# Designing an antibody against a Jiangella DUF397 domain-containing protein

Target, a DUF397 domain-containing protein from Jiangella: MDNAEQPVVTPEHIRELWDAGLTGSSHQGQPALCLTADSRVVVSDRVKSGTLVITAAELRNFTRGRFTAQDARQVAWALTEELRHGAAVG

Starting antibody Fv, with heavy (HC) and light (LC) chains each numbered sequentially: VH: QVQLQQPGAELVQPGTSVRLSCKASGYTYVSHLMHWVKQRPGQGLEWIGEIFYPAGKANYNEKFKTKATLTVDKSSSTAYMQLSSLTSEDSAVYYCTRLDQTDDLLAYWGQGTLVTVSA VL: DIQMTQSPASLSASVGETVTITCRASGNIYGELAWYQQKQGKSPQLLVYNANNLEDGVPSRFSGSESGTQYSLKINSLQPEDFGSYYCQHYFVSPFTFGSGTKLELK

The two are predicted to dock like this:
Amino acid sequence: MDNAEQPVVTPEHIRELWDAGLTGSSHQGQPALCLTADSRVVVSDRVKSGTLVITAAELRNFTRGRFTAQDARQVAWALTEELRHGAAVG
Amino acid sequence: QVQLQQPGAELVQPGTSVRLSCKASGYTYVSHLMHWVKQRPGQGLEWIGEIFYPAGKANYNEKFKTKATLTVDKSSSTAYMQLSSLTSEDSAVYYCTRLDQTDDLLAYWGQGTLVTVSA
Amino acid sequence: DIQMTQSPASLSASVGETVTITCRASGNIYGELAWYQQKQGKSPQLLVYNANNLEDGVPSRFSGSESGTQYSLKINSLQPEDFGSYYCQHYFVSPFTFGSGTKLELK
Repeated sequence: MDNAEQPVVTPEHIRELWDAGLTGSSHQGQPALCLTADSRVVVSDRVKSGTLVITAAELRNFTRGRFTAQDARQVAWALTEELRHGAAVG
Repeated sequence: QVQLQQPGAELVQPGTSVRLSCKASGYTYVSHLMHWVKQRPGQGLEWIGEIFYPAGKANYNEKFKTKATLTVDKSSSTAYMQLSSLTSEDSAVYYCTRLDQTDDLLAYWGQGTLVTVSA
Repeated sequence: DIQMTQSPASLSASVGETVTITCRASGNIYGELAWYQQKQGKSPQLLVYNANNLEDGVPSRFSGSESGTQYSLKINSLQPEDFGSYYCQHYFVSPFTFGSGTKLELK
């Protein structure tokens, strides 16, 4: 029986992604939040094969370069809902 | 392949509203931002705004903040832009587009909807 | 908001000539700039991303460059299919503004 842990994106994941993006260059690999095959959410220091959730560049754009604790909570909640319902996987 | 499907044309009356659709298919898992672009006949491209699909939250070019309203319908994978209080200035082609900001830029454009606001 | 100042607005050239189109950003965009070609009646098509990376399938006669906040698209040895409109766009932080465009016409 496959009762793998449901994916959770936490505000800490989003903060870690934001911080990783502060040290990255737009001409190099993008830090990204990724979903592993065992349903864990991880921050990677560059985009990798597998299930990409959101990149640091996308987070920077959406927050318009101004990151708050409220942004972290809103983004984490919305991404958790999406991953659990599978709506973005085609 | 990612595809963005837009109706080809909308003929509308001044003073009314219209809702333009952009149905997305063939996704990779992660692109969460849909952008909208206006092009009047013989003129350049103007960025209208973007919507973050998971939260349904939009950012707008200040020029369009009272003209356009962006929404999504998650159940149909469709993004919408409503244009209000239509005038002849709103006659244009409207594109939806995705800009997937990975290591590269993956740019996907709909074919555009020609909105004609009749006199 | 970051504005893109594109020049020239129009350009007449002959097949075989080399042309250069420029965009200047009003603030630092750190090379997050695309160049598009648009044929009449069609959606824009990506030519160059990240200032100087050529999109797959785009002929090598196209090239992009960056110097500070100035970005250039160069087209060597123009071909008949290169006539049309060209736009730059930054994607560093929203709004993702476009340059005003360059109409490249056959002389």

All structures and binding outcomes here are computed predictions, and none comes from an experiment.

## 1. LC Val93

Problem: The starting design is the current lead. What does tyrosine in place of LC Val93, in CDR-L3, do?

Solution: Predicted affinity is about the same, so valine stays. Valine rests against target Arg64, and the larger ring also reaches target Arg60 and Gly65. Meanwhile, LC Tyr30 and Glu32 lose contacts with target Ser26, which may offset the gain.

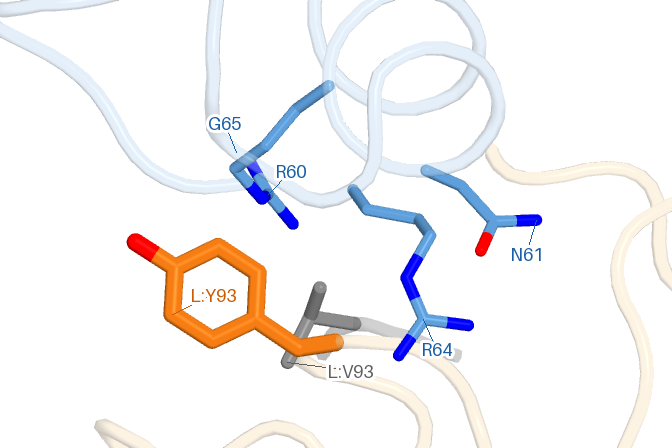
Tyrosine (orange) in place of LC Val93 (gray), with target Arg60, Asn61, Arg64 and Gly65 in blue. Here and below, any dashes link polar atoms that lie close in one sampled model; the discussion ignores those that don't recur across predictions.

## 2. LC Glu32

Problem: How does a mutant with tyrosine in place of LC Glu32, in CDR-L1, fare?

Solution: It is a better predicted binder and becomes the current lead. Glutamate touches target Ser26 and forms a salt bridge with Arg60. Tyrosine gives up the charge pair but lies against target Ser25, Ser26 and Arg60, hydrogen bonding to Gln30 and the Ser25 backbone. A broad ring with a polar tip appears to suit this target loop.

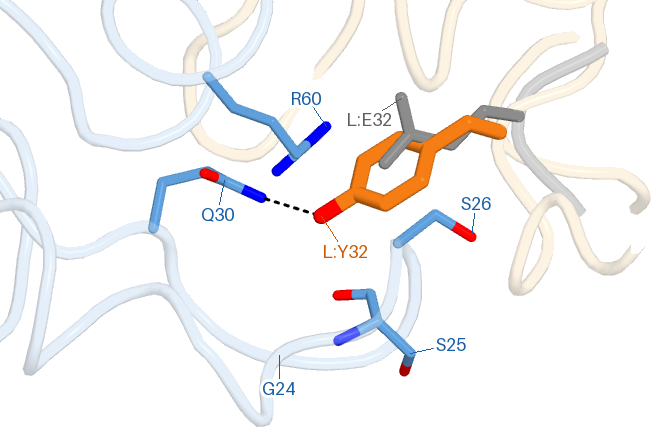
Tyrosine in place of LC Glu32, with target Ser25, Ser26, Gln30 and Arg60.

## 3. LC Tyr32

Problem: What follows from leucine in place of LC Tyr32?

Solution: Predicted affinity decreases, and tyrosine is kept. Leucine only grazes target Arg60, and its side chain cannot make tyrosine's hydrogen bonds. LC Tyr30, Gly31 and Glu66 also lose contacts along target Ser25 to His27. Hydrophobic bulk alone seems insufficient here.

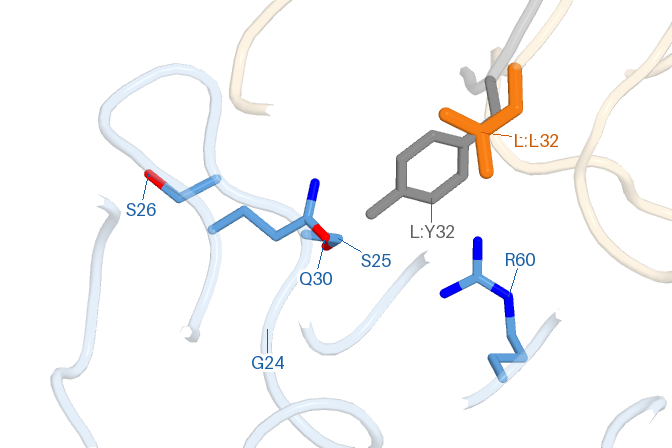
Leucine in place of LC Tyr32, with target Ser25, Ser26, Gln30 and Arg60.

## 4. LC Tyr30

Problem: What is the effect of proline in place of LC Tyr30, also in CDR-L1?

Solution: Predicted binding is essentially unchanged, and the current lead stands. Both residues sit against target Ser25 and share a backbone-to-backbone hydrogen bond with target Ser26. Neither contact appears to need the aromatic ring.

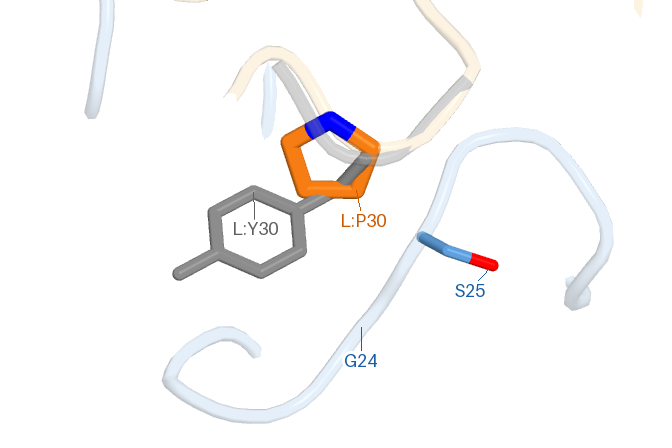
Proline in place of LC Tyr30, with target Gly24 and Ser25.

## 5. HC Asp103

Problem: How does threonine in place of HC Asp103, in CDR-H3, affect the design?

Solution: The mutation is predicted to impair binding and is dropped. Aspartate hydrogen bonds to the target Gln30 backbone and pairs with target Arg46, whereas neutral threonine holds no lasting contact. Hydrogen bonds from HC Gln101, LC Tyr32 and LC Ser94 also disappear, suggesting that the carboxylate helps seat the antibody.

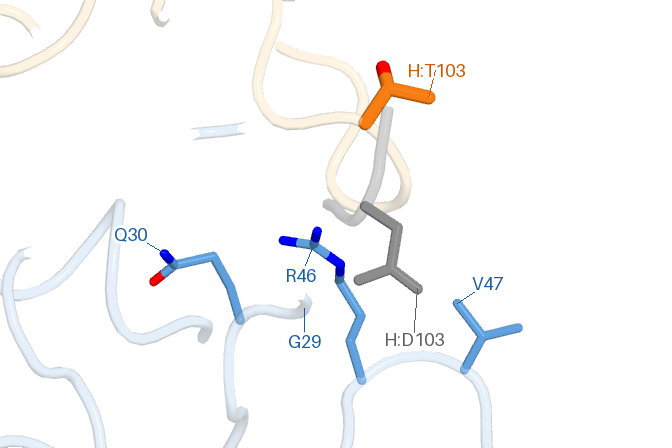
Threonine in place of HC Asp103, with target Gly29, Gln30, Arg46 and Val47.

## 6. HC Leu33

Problem: What happens with glycine in place of HC Leu33, in CDR-H1?

Solution: The mutant performs about equally in silico, so leucine remains. Its contact with target Asn61 is lost, as are hydrogen bonds from HC Asn59 and LC Ser94. In possible compensation, HC Tyr29 bonds to target Glu58, and HC Ser31 meets the target strand at Val53 and Ile54.

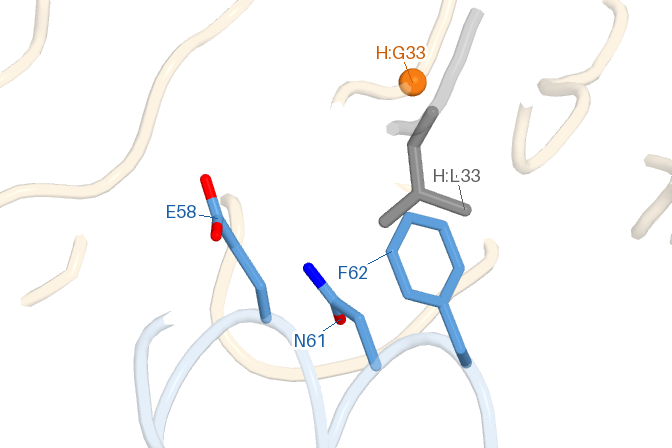
Glycine in place of HC Leu33, with target Glu58, Asn61 and Phe62.

## 7. HC Tyr53

Problem: What does arginine in place of HC Tyr53, in CDR-H2, do?

Solution: Predicted affinity increases, making this mutant the current lead. Tyrosine only brushes Glu82 on a target helix, while the long, positive arginine forms a salt bridge with it. That pairing probably outweighs a lost hydrogen bond between LC Ser94 and target Asn61.

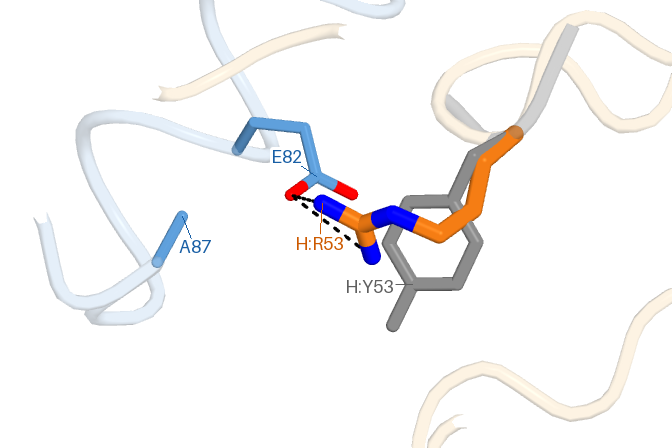
Arginine in place of HC Tyr53, with target Glu82 and Ala87.

## 8. HC His32 and HC Pro54

Problem: How does a mutant fare with asparagine in place of HC His32 (CDR-H1) and alanine in place of HC Pro54 (CDR-H2)?

Solution: It outperforms the current lead in silico, and both mutations are carried forward. Histidine has no stable contact, and asparagine just reaches target Glu82. Proline lies against target Ala78, Leu79 and Glu82, whereas alanine touches Glu82 and His85 and hydrogen bonds to Glu82 through its backbone. Unlike proline, alanine has a backbone NH to donate.

HC Leu33 and Glu50 gain packing with target Phe62, and HC Phe52 with target Ala78, although the HC Lys74 salt bridge to target Glu82 is among the contacts lost. The freed NH is a plausible cause, but neither mutation is tested alone.

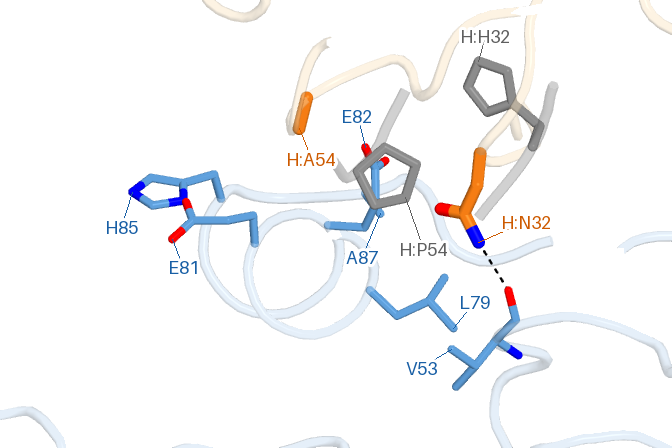
Alanine in place of HC Pro54 and asparagine in place of HC His32, with the old binder overlaid on the new pose beside target Val53, Leu79, Glu82 and His85.

## 9. HC Tyr29 and LC Tyr32

Problem: What results from arginine in place of both HC Tyr29 (CDR-H1) and LC Tyr32?

Solution: Predicted affinity decreases sharply, and neither mutation is kept. HC Arg29 gains contact with target Leu52 and a salt bridge to Glu58, where tyrosine has no steady partner. LC Arg32 still touches target Ser26, but loses tyrosine's hydrogen bonds and sits near the positive target Arg60. Repulsion may contribute, though the two mutations' effects cannot be separated.

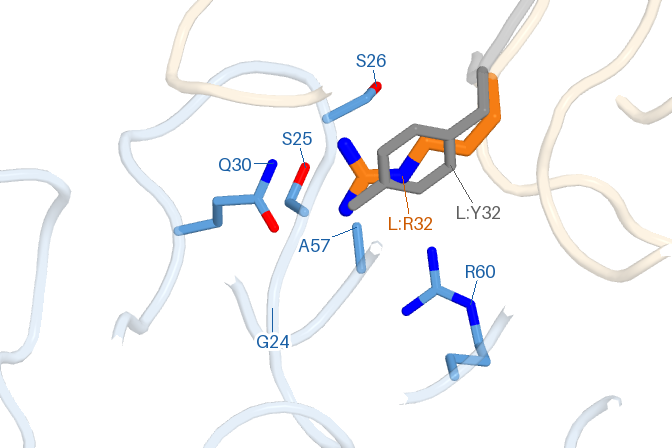
Arginine in place of LC Tyr32, with target Ser25, Ser26, Gln30 and Arg60.

## 10. HC Thr102

Problem: What is the effect of isoleucine in place of HC Thr102, in CDR-H3?

Solution: The mutant is a far poorer predicted binder, so threonine stays. Threonine lightly touches target Gln30, Leu52 and Thr55, while isoleucine settles against target Val47. This local change hardly explains so large a drop. The bulkier side chain may shift the pose, since the recently gained packing on target Phe62 and Ala78 disappears.

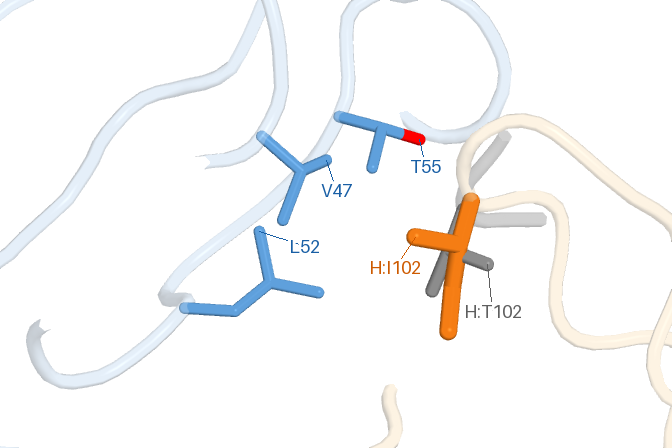
Isoleucine in place of HC Thr102, with target Val47, Leu52 and Thr55.

## 11. HC Phe52

Problem: What happens with lysine in place of HC Phe52, in CDR-H2?

Solution: The mutation is predicted to impair binding severely and is discarded. Phenylalanine nestles among target Ile54, Phe62, Ala78, Leu79 and Glu82. The mutant cannot be placed reliably, so its contacts are unknown. Burying a charge in this mostly nonpolar patch would probably be costly, even with Glu82 nearby.

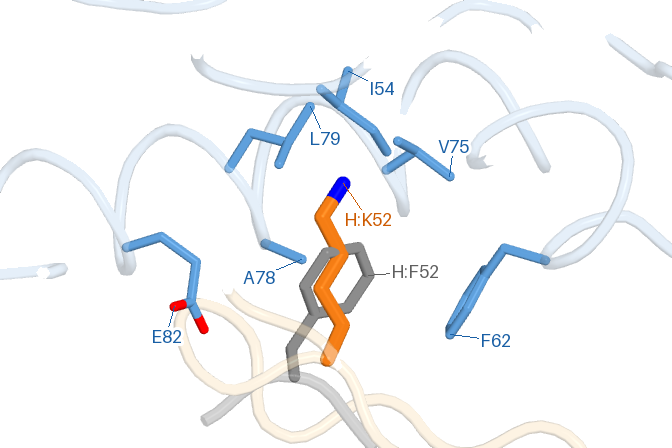
Lysine in place of HC Phe52, overlaid on the earlier design's pose, with target Ile54, Phe62, Ala78, Leu79 and Glu82.

## 12. HC Arg53 and LC Tyr32

Problem: How do asparagine in place of HC Arg53 and serine in place of LC Tyr32 perform together?

Solution: The mutant greatly underperforms in silico, leaving the current lead unchanged. By now, arginine holds target Glu82 through a backbone hydrogen bond, which asparagine does not retain. Serine merely skims target Ser26 and seems too short to reproduce tyrosine's bonds to target Ser25 and Gln30. Either loss, or both, could be responsible.

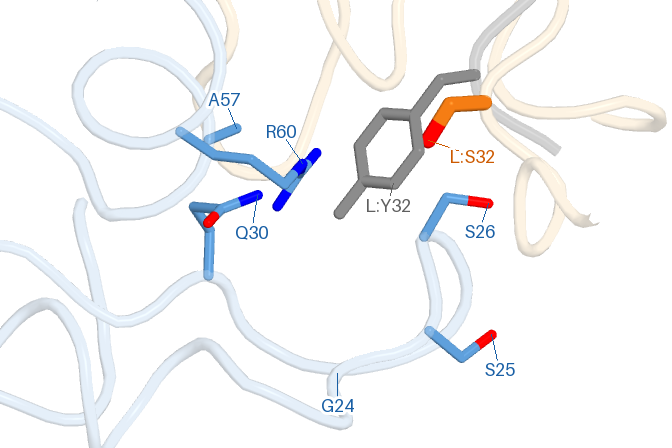
Serine in place of LC Tyr32, with target Ser25, Ser26, Gln30 and Arg60.

## 13. HC Tyr29 and LC Phe96

Problem: What follows from glutamine in place of HC Tyr29 together with tyrosine in place of LC Phe96 (CDR-L3)?

Solution: This is a poorer predicted binder and is set aside. Glutamine adds only a glancing contact with target Leu52, and either ring at LC position 96 rests on target Asn61. HC Asn32 and Glu50 gain hydrogen bonds, but HC packing on target Phe62 and Ala78 diminishes. The mutated residues' own contacts do not explain the decline.

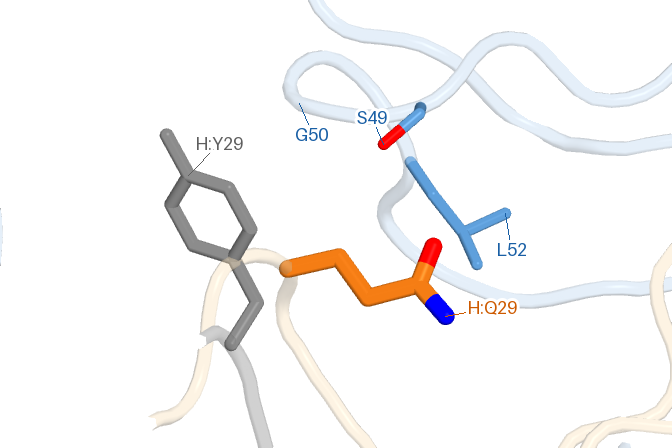
Glutamine in place of HC Tyr29, with the old binder overlaid on the new pose beside target Ser49, Gly50 and Leu52.

## 14. HC Asn32 and HC Gln101

Problem: What do histidine in place of HC Asn32, a reversion, and threonine in place of HC Gln101 (CDR-H3) do?

Solution: Predicted affinity decreases steeply, so neither is adopted. Histidine exchanges asparagine's faint contact with target Glu82 for contacts with Val53, Ile54 and Glu58. Glutamine lies against target Ala57 and Glu58, bonding to Thr55 and Glu58 through its backbone and to Asn61 through its side chain. The shorter threonine makes only marginal contacts. Losing that network may be the cause, though the reversion could also matter.

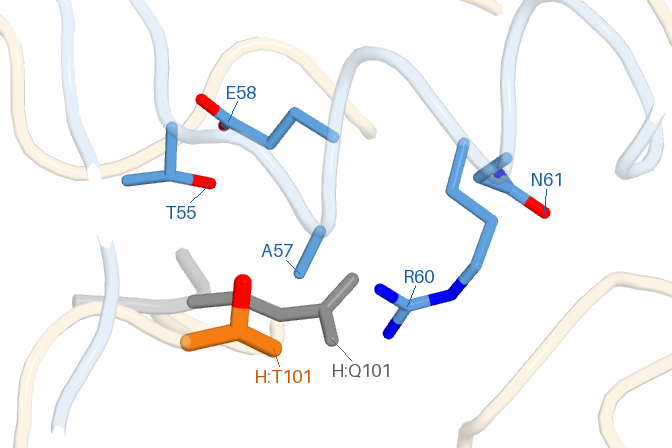
Threonine in place of HC Gln101, with target Thr55, Ala57, Glu58 and Asn61.

## 15. HC Asp103

Problem: How does tyrosine in place of HC Asp103 fare?

Solution: It is predicted to impair binding greatly, and aspartate is retained. The ring leans on target Gly29 and Arg46 but forfeits the hydrogen bond to the Gln30 backbone, and HC packing on target Phe62 and Ala78 recedes. Together with the threonine mutant, this suggests a preference for a small, acidic side chain.

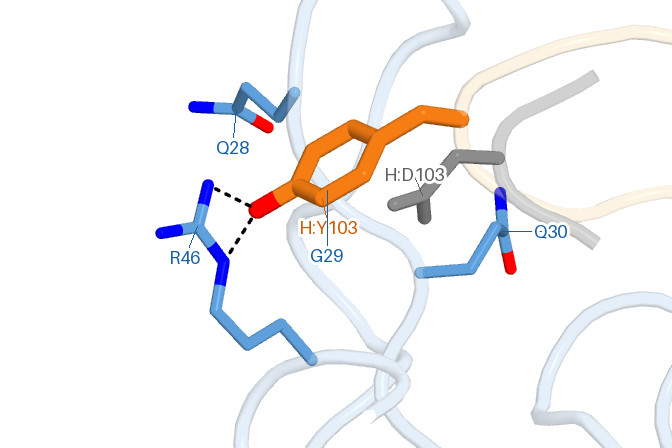
Tyrosine in place of HC Asp103, with target Gln28, Gly29, Gln30 and Arg46.

## What this target wants from a binder

Mutant 8 is the best design overall, a far better predicted binder than the start, with a confidently modelled interface. It carries tyrosine in place of LC Glu32, asparagine in place of HC His32, arginine in place of HC Tyr53 and alanine in place of HC Pro54.

Its sequence: VH: QVQLQQPGAELVQPGTSVRLSCKASGYTYVSNLMHWVKQRPGQGLEWIGEIFRAAGKANYNEKFKTKATLTVDKSSSTAYMQLSSLTSEDSAVYYCTRLDQTDDLLAYWGQGTLVTVSA VL: DIQMTQSPASLSASVGETVTITCRASGNIYGYLAWYQQKQGKSPQLLVYNANNLEDGVPSRFSGSESGTQYSLKINSLQPEDFGSYYCQHYFVSPFTFGSGTKLELK

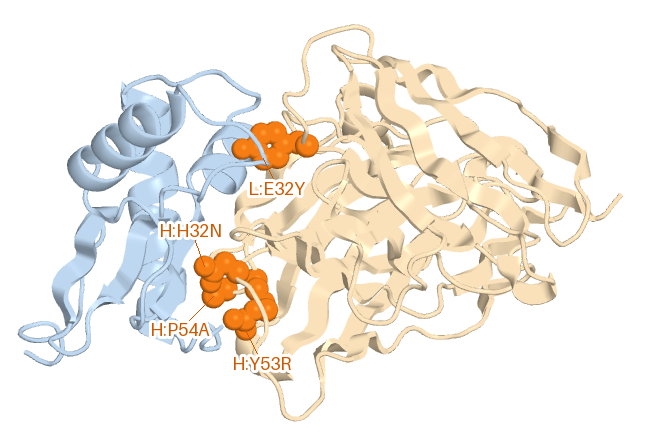
The final complex, with the target pale blue, the binder pale orange and side chains that differ from the start as orange spheres.

In CDR-H2, the predictions favor an aromatic HC Phe52 in the nonpolar patch around target Phe62 and Ala78, followed by partners for target Glu82. HC Arg53 first supplies a salt bridge, but in the final design the backbones of HC Arg53, Ala54 and Ala55 hold that glutamate.

In CDR-H3, they favor the long amide of HC Gln101 beside target Asn61, the small, polar HC Thr102, and the short carboxylate of HC Asp103 near target Gln30. They also favor the ring and hydroxyl of LC Tyr32 against target Ser25, Ser26 and Gln30, while CDR-L3 holds target Arg60 and Asn61 largely through backbone hydrogen bonds. LC positions 30 and 93 and HC position 33 each tolerate the one substitution tried.

The predictions argue against lysine at HC position 52, added hydrophobic bulk at HC position 102, removing the acid at HC position 103, and charged or smaller replacements for LC Tyr32. New contacts elsewhere, even salt bridges, do not rescue the mutants that lose packing on target Phe62 and Ala78.